# Binding a strand edge and a helix face on a probable octanoyltransferase

The edge of a β-strand offers backbone groups that need hydrogen-bond partners in a precise geometry, while the nonpolar side chains around it need a complementary surface to cover them. The site considered here, on a probable octanoyltransferase from Cyanidium caldarium, poses both problems at once and adds charged residues at its rim. All structures and outcomes below are computed predictions, plausible but not verified by measurement.

Target sequence: MMLIIRYGLLNFETSWVHQKTMVFIQIRKRQKKKLSIYLKHPQVYTLGHRANKEYISFCSNNTLVNLHRVDRGGEVTYHDYGQVIIYNITHLQKINRNVNIYIANLEQLGKRILLLYKTKSTKKEKFPGIWIQQKKIVALGIKIIQRTTFHGLSINFSCSKRNYELILACGIKDGISVNFNEIHKKNSQNQFYWKYKIVLLIVDILAFNNIISF

Starting minibinder, 82 residues: EIEIPLLLILEGATDIVVVVEPEDPDLVEVLEIPLYRRGRFVLARLRVRVLSPERATLRVRFRYRDPDGRPRETEIEIDIVD

The binder's strand 7 pairs with the target's N-terminal strand: binder Glu77, Asp79 and Val81 make backbone hydrogen bonds with target Arg6, Ile4 and Met2, respectively. The binder's strand 1 lies against the same target strand and the helix carrying Thr14, Val17 and His18. Each trial is compared with the reference, the best design so far, which is initially the starting design.

## Side chains along the target's strand and helices

Trial 1. When I76V is modeled, the stability of the complex is essentially unaffected. Binder Ile76, on strand 7, rests against target Tyr7, and valine keeps that contact with one carbon fewer. Both residues are β-branched and suit a strand, which may explain the tolerance. The mutation is not kept.

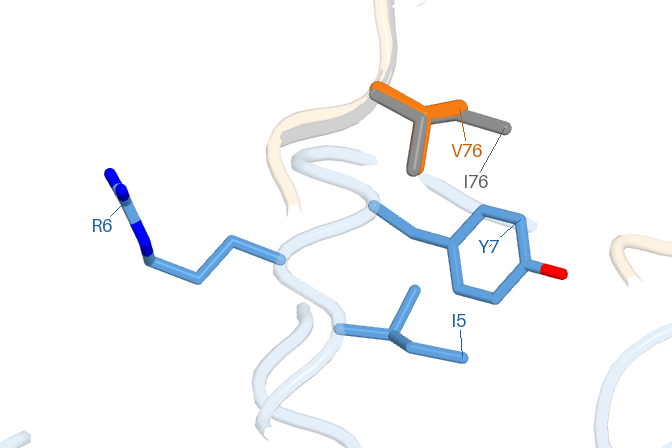
Binder mutation I76V, with the old side chain in gray, the new one in orange, and target Ile5, Arg6 and Tyr7 in blue. Here and below, any dashes link polar atoms that lie close in one sampled model; a bond that most other predictions lack is treated as absent in the text.

Trial 2. Following I2V, the target is predicted to be bound about as well as by the reference. On strand 1, binder Ile2 touches target Met1 and Lys33, whereas valine reaches only Met1. The Lys33 contact therefore seems to contribute little. The reference retains isoleucine.

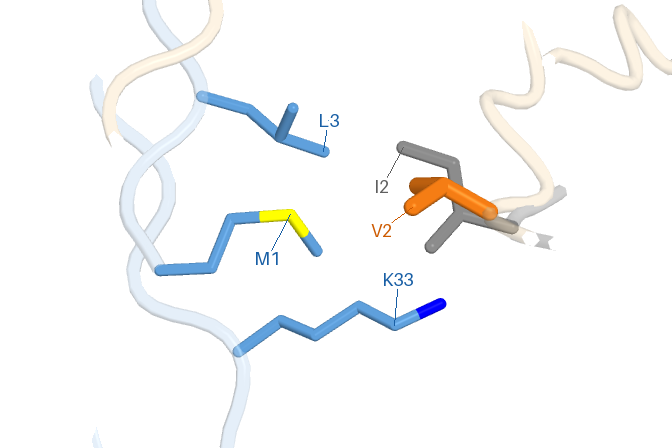
Binder mutation I2V with target Met1, Leu3 and Lys33.

Trial 3. In silico, the R55V variant's affinity is on par with the reference. Binder Arg55, in a loop, lies against target Tyr196 and hydrogen-bonds to it, while valine has no persistent partner. An exposed hydrogen bond often yields little because water competes for it, and that may apply here. The reference is unchanged.

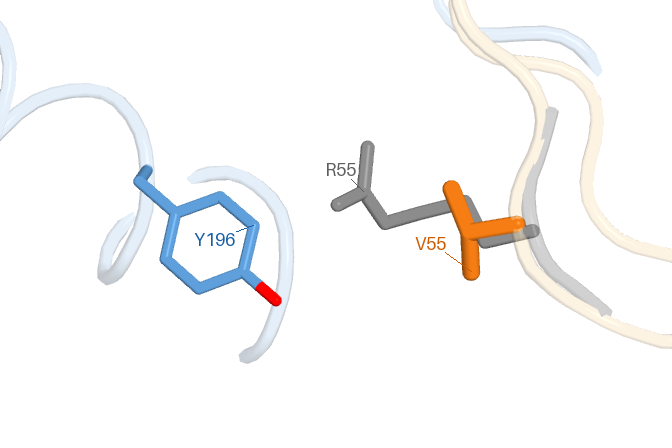
Binder mutation R55V with target Tyr196.

Trial 4. Judged against the reference, I9L/L27G confers slightly improved predicted binding. Binder Ile9, in the loop after strand 1, sits against target Glu13 and Thr14. Leucine only grazes target Asn11 and Thr14, while binder Phe41 gains a contact with that threonine. Binder position 27, also in a loop, makes no lasting target contact with either side chain. The contacts offer no clear explanation, and neither mutation can be credited alone. Both are carried forward.

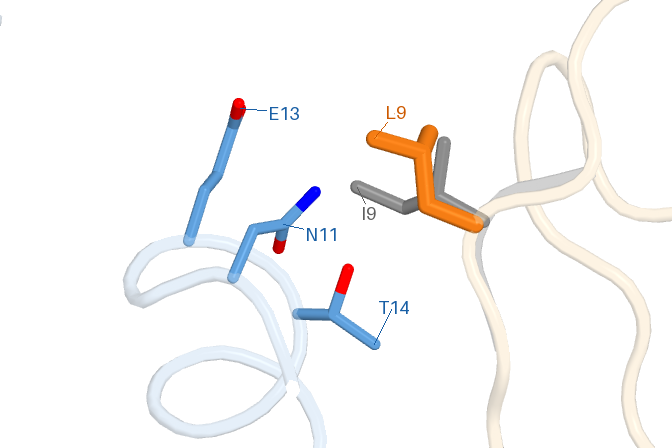
Binder mutation I9L with target Asn11, Glu13 and Thr14.

Trial 5. When I76V is introduced into this new reference, predicted binding holds steady. Valine again preserves the contact with target Tyr7. Elsewhere, binder Leu9 replaces binder Leu7 against target Thr14, and binder Arg55 loses its hydrogen bond to target Tyr196, with no evident net effect. The binder keeps Ile76.

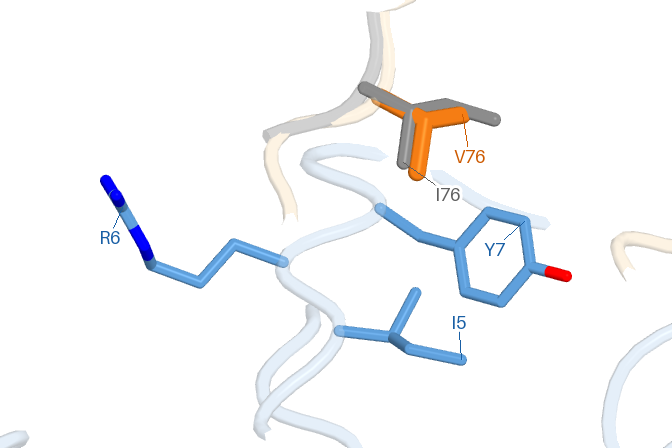
Binder mutation I76V beside target Ile5, Arg6 and Tyr7.

Trial 6. When R55D is modeled, the complex is slightly stabilized. Aspartate gives up arginine's contacts with target Tyr196 and forms no stable replacement. Valine lost the same contacts without benefit, so their removal does not explain the gain. One possibility is that a negative charge suits this lysine-rich target at longer range, although the two substitutions are tested on different references. R55D is carried forward.

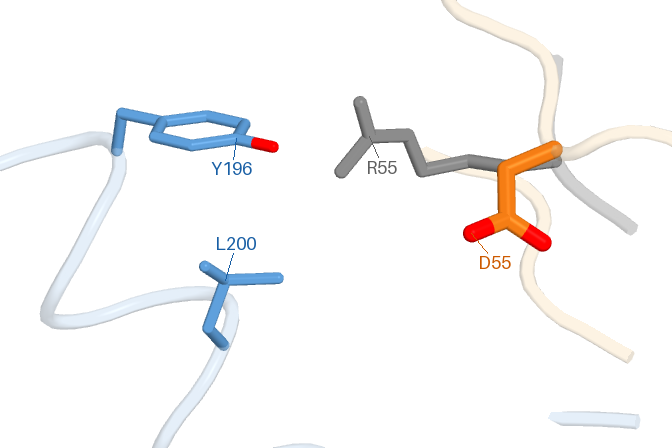
Binder mutation R55D with target Tyr196 and Leu200.

## The two ends of strand 7

Trial 7. Following I76V, now alongside binder Asp55, the target is expected to be bound slightly less well than by the reference. Valine still meets target Tyr7, and contacts even appear elsewhere, including binder Pro5 with target Ile25, so the contacts do not account for the decline. Across three backgrounds, valine is neutral or slightly unfavorable, and isoleucine stays.

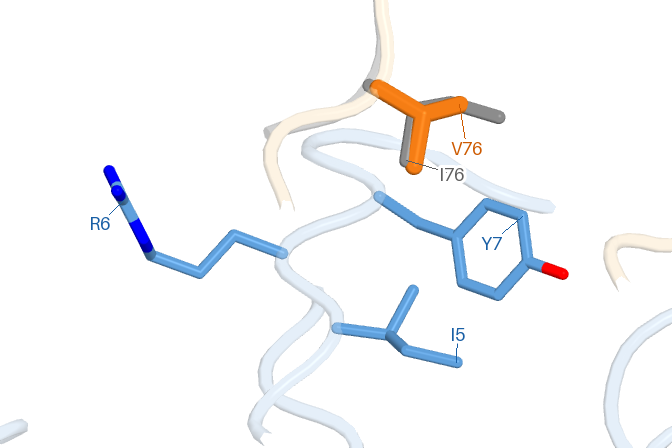
Binder mutation I76V near target Ile5, Arg6 and Tyr7.

Trial 8. In silico, the D82N variant's affinity is about level with the reference. Asp82, the binder's C-terminal residue, only brushes target Met1. Asparagine does likewise and adds a marginal contact with target Phe208. With so little engagement, the side chain's charge appears unimportant. The mutation is not adopted.

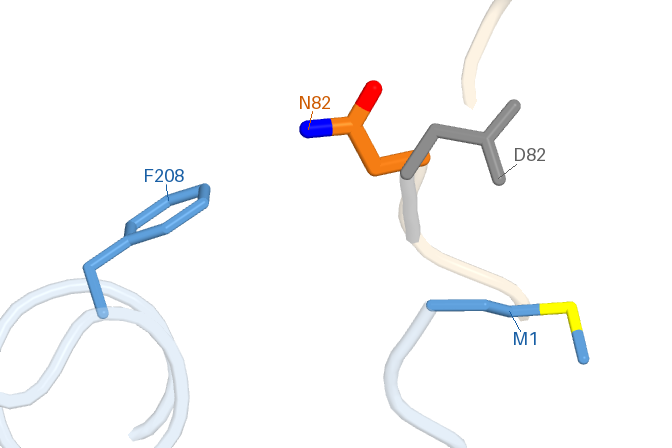
Binder mutation D82N with target Met1 and Phe208.

## Nonpolar residues across the binder's strands

Trial 9. Judged against the reference, L6F confers diminished binding in the model. Binder Leu6, on strand 1, fits against target Ile5. Phenylalanine merely skims target Ile5, Tyr7 and His18, and the neighboring binder residues Leu7 and Leu8 lose their contacts with target Thr14 and Tyr7, respectively. The rigid ring probably fits poorly where leucine sits and disturbs the strand around it. Leucine is retained.

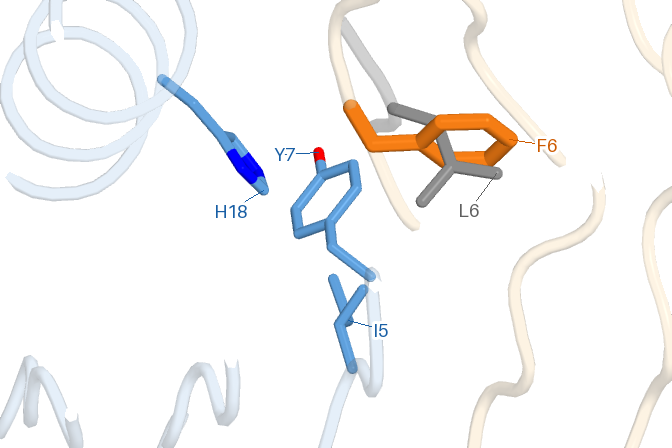
Binder mutation L6F with target Ile5, Tyr7 and His18.

Trial 10. When I2W/F41L is introduced into the reference, predicted binding declines. At binder position 2, tryptophan keeps the contact with target Met1 and also reaches target Leu3 and Lys33. On strand 5, binder Phe41 covers target Thr14 and Val17, whereas leucine hardly reaches Thr14. The salt bridge from binder Arg40 to target Glu13 disappears, as does the contact of binder Ile80 with target Leu3. This trial alone cannot apportion the loss, and neither mutation is kept.

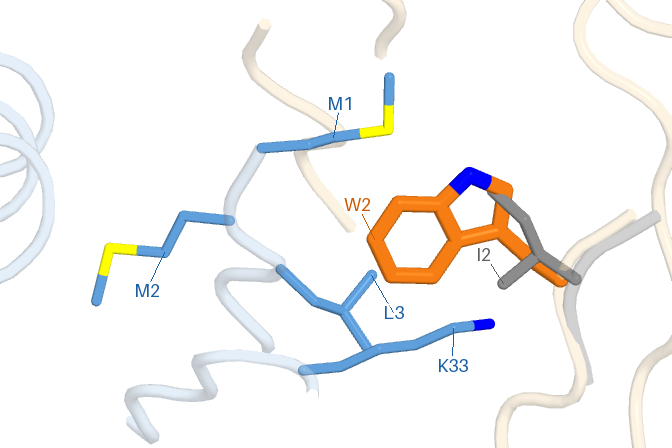
Binder mutation I2W with target Met1, Met2, Leu3 and Lys33.

Trial 11. When F41L/V81I is modeled, the complex is about as stable as before. Binder Leu41 again makes little contact with the helix, and the salt bridge to target Glu13 is again lost. On strand 7, binder Ile81 preserves valine's backbone hydrogen bond to target Met2 and its contact with target Val203, and adds packing against Met2. Either both mutations matter little or their effects cancel. The reference stands.

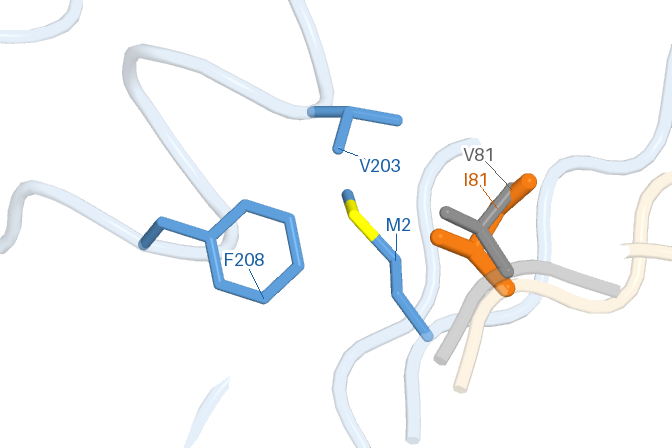
Binder mutation V81I with target Met2, Val203 and Phe208.

Trial 12. Following V81I alone, the target is predicted to be bound as well as by the reference, which keeps valine. The backbone bond persists, and the added packing on target Met2 brings no clear benefit. This suggests that F41L is also roughly neutral, and that the decline with I2W/F41L comes from the tryptophan or from the combination. The bulky indole may displace binder Ile80 from target Leu3.

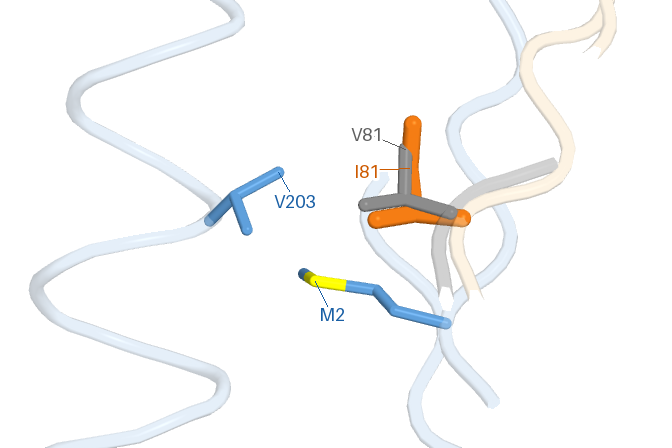
Binder mutation V81I with target Met2 and Val203.

Trial 13. In silico, the L6G variant's affinity declines relative to the reference. Glycine has no side chain to lay against target Ile5. Its backbone hydrogen-bonds to target His18 in place of binder Pro5, and binder Leu7 loses contact with target Thr14 and Val17. Both a larger and a smaller residue thus weaken the packing on target Ile5, suggesting that leucine's size and shape help seat strand 1. The binder keeps Leu6.

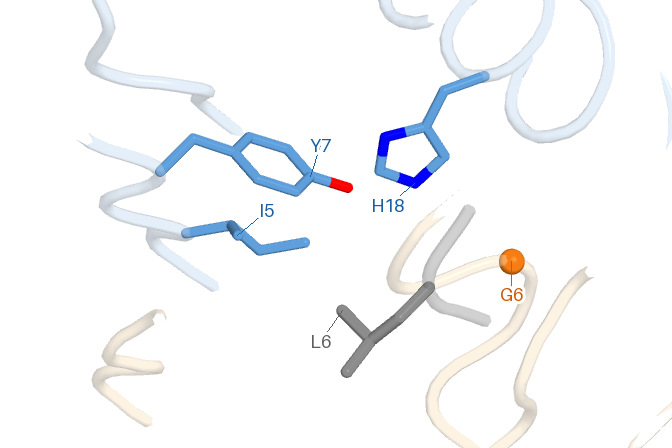
Binder mutation L6G with target Ile5, Tyr7 and His18.

Trial 14. Judged against the reference, V81P confers greatly diminished predicted binding. Proline still touches target Val203, but the backbone hydrogen bond with target Met2 is gone, and binder Phe41 also loses target Val17. Proline has no amide hydrogen to donate, and its ring restricts the backbone. Since valine and isoleucine both keep the bond and fare alike, disrupted strand pairing is the likely cause. The mutation is discarded.

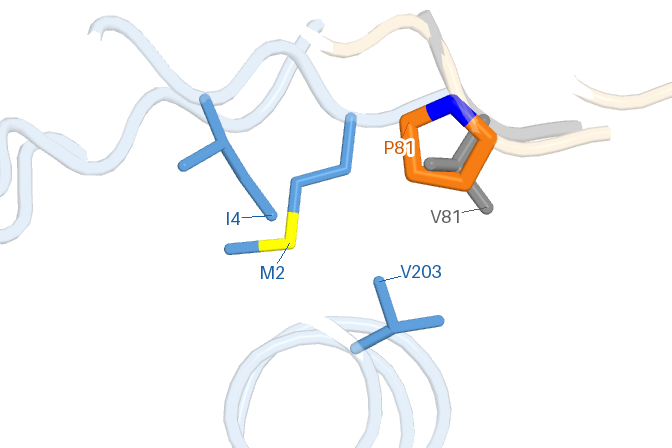
Binder mutation V81P with target Met2, Ile4 and Val203.

## The loop after strand 1 and the face of strand 7

Trial 15. When L9P is introduced into the reference, predicted binding improves. Binder Leu9 makes only glancing contact with target Asn11 and Thr14, whereas proline settles against target Leu10 and Thr14. Along strand 1, binder Ile4 gains target Ile5, while binder Leu8 loses target Tyr7. This loop position has no backbone bond to the target to forfeit, and the compact ring may hold the loop in a shape that fits better than with leucine or isoleucine. L9P is carried forward.

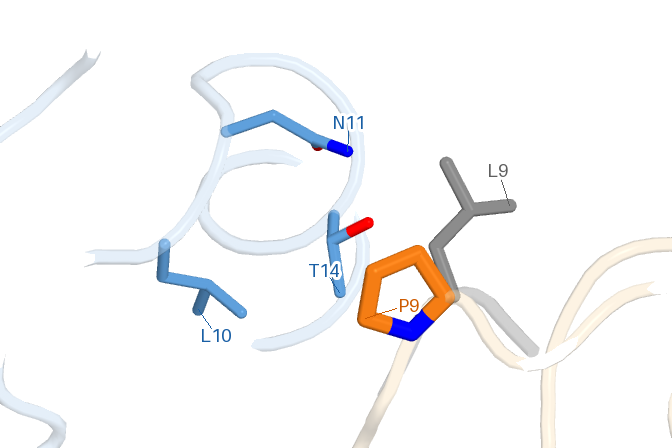
Binder mutation L9P with target Leu10, Asn11 and Thr14.

Trial 16. When I80W is modeled, the stability of the complex is essentially unchanged. Tryptophan on strand 7 contacts target Met1 and Leu3, just as isoleucine does. Among other shifts, binder Glu3 gains a backbone hydrogen bond to target Lys33, and binder Ile4 loses target Ile5. The position seems to accommodate bulk without rewarding it, and isoleucine remains.

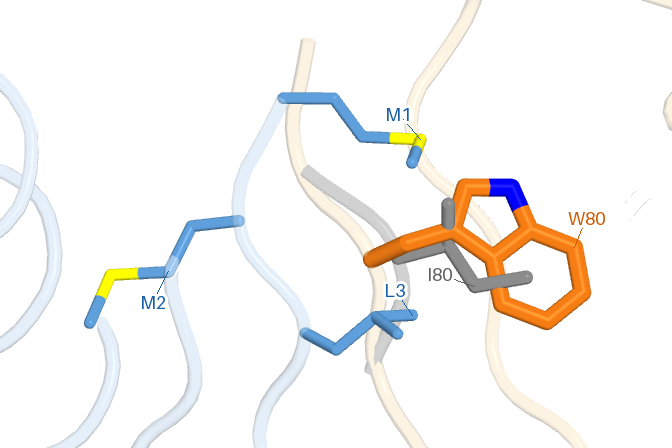
Binder mutation I80W with target Met1, Met2 and Leu3.

## The whole interface

The best design in the series is the variant from trial 15. It differs from the start by I9P/L27G/R55D and is predicted to bind far better, with a confidently modeled interface.

Its sequence: EIEIPLLLPLEGATDIVVVVEPEDPDGVEVLEIPLYRRGRFVLARLRVRVLSPEDATLRVRFRYRDPDGRPRETEIEIDIVD

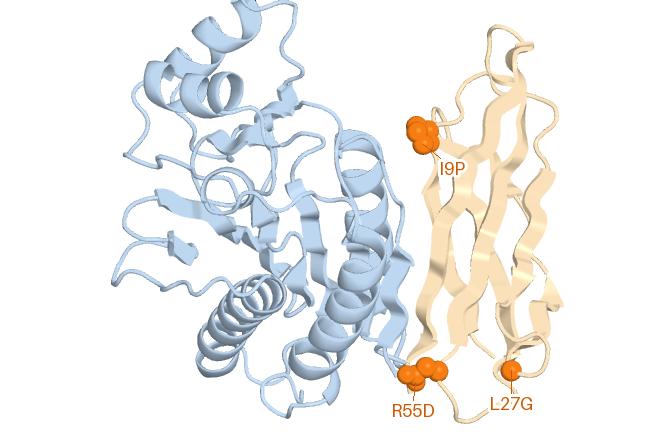
The whole final complex, with the target in pale blue, the binder in pale orange, and the side chains that differ from the start as orange spheres.

The predictions favor, above all, an intact strand pairing between binder positions 77, 79 and 81 and target Arg6, Ile4 and Met2. At binder position 81, valine or isoleucine serves equally well against target Val203, and proline should be avoided. Binder Glu77 and Asp79 also form salt bridges with target Arg6, although no trial tests their value.

For nonpolar packing, the predictions favor fit over size. Binder position 6 prefers leucine against target Ile5 to either phenylalanine or glycine, and position 76 marginally prefers isoleucine against target Tyr7. Binder position 2 accepts isoleucine or valine, with tryptophan suspect, while position 80 tolerates tryptophan and position 41 appears to tolerate leucine.

In the binder's loops, the predictions favor proline at position 9, against target Leu10 and Thr14, and more weakly aspartate at position 55. The contribution of binder Gly27 is unresolved. Proline is thus favored in the loop beside the target's helix, and best avoided where the binder's backbone must pair with the target's strand.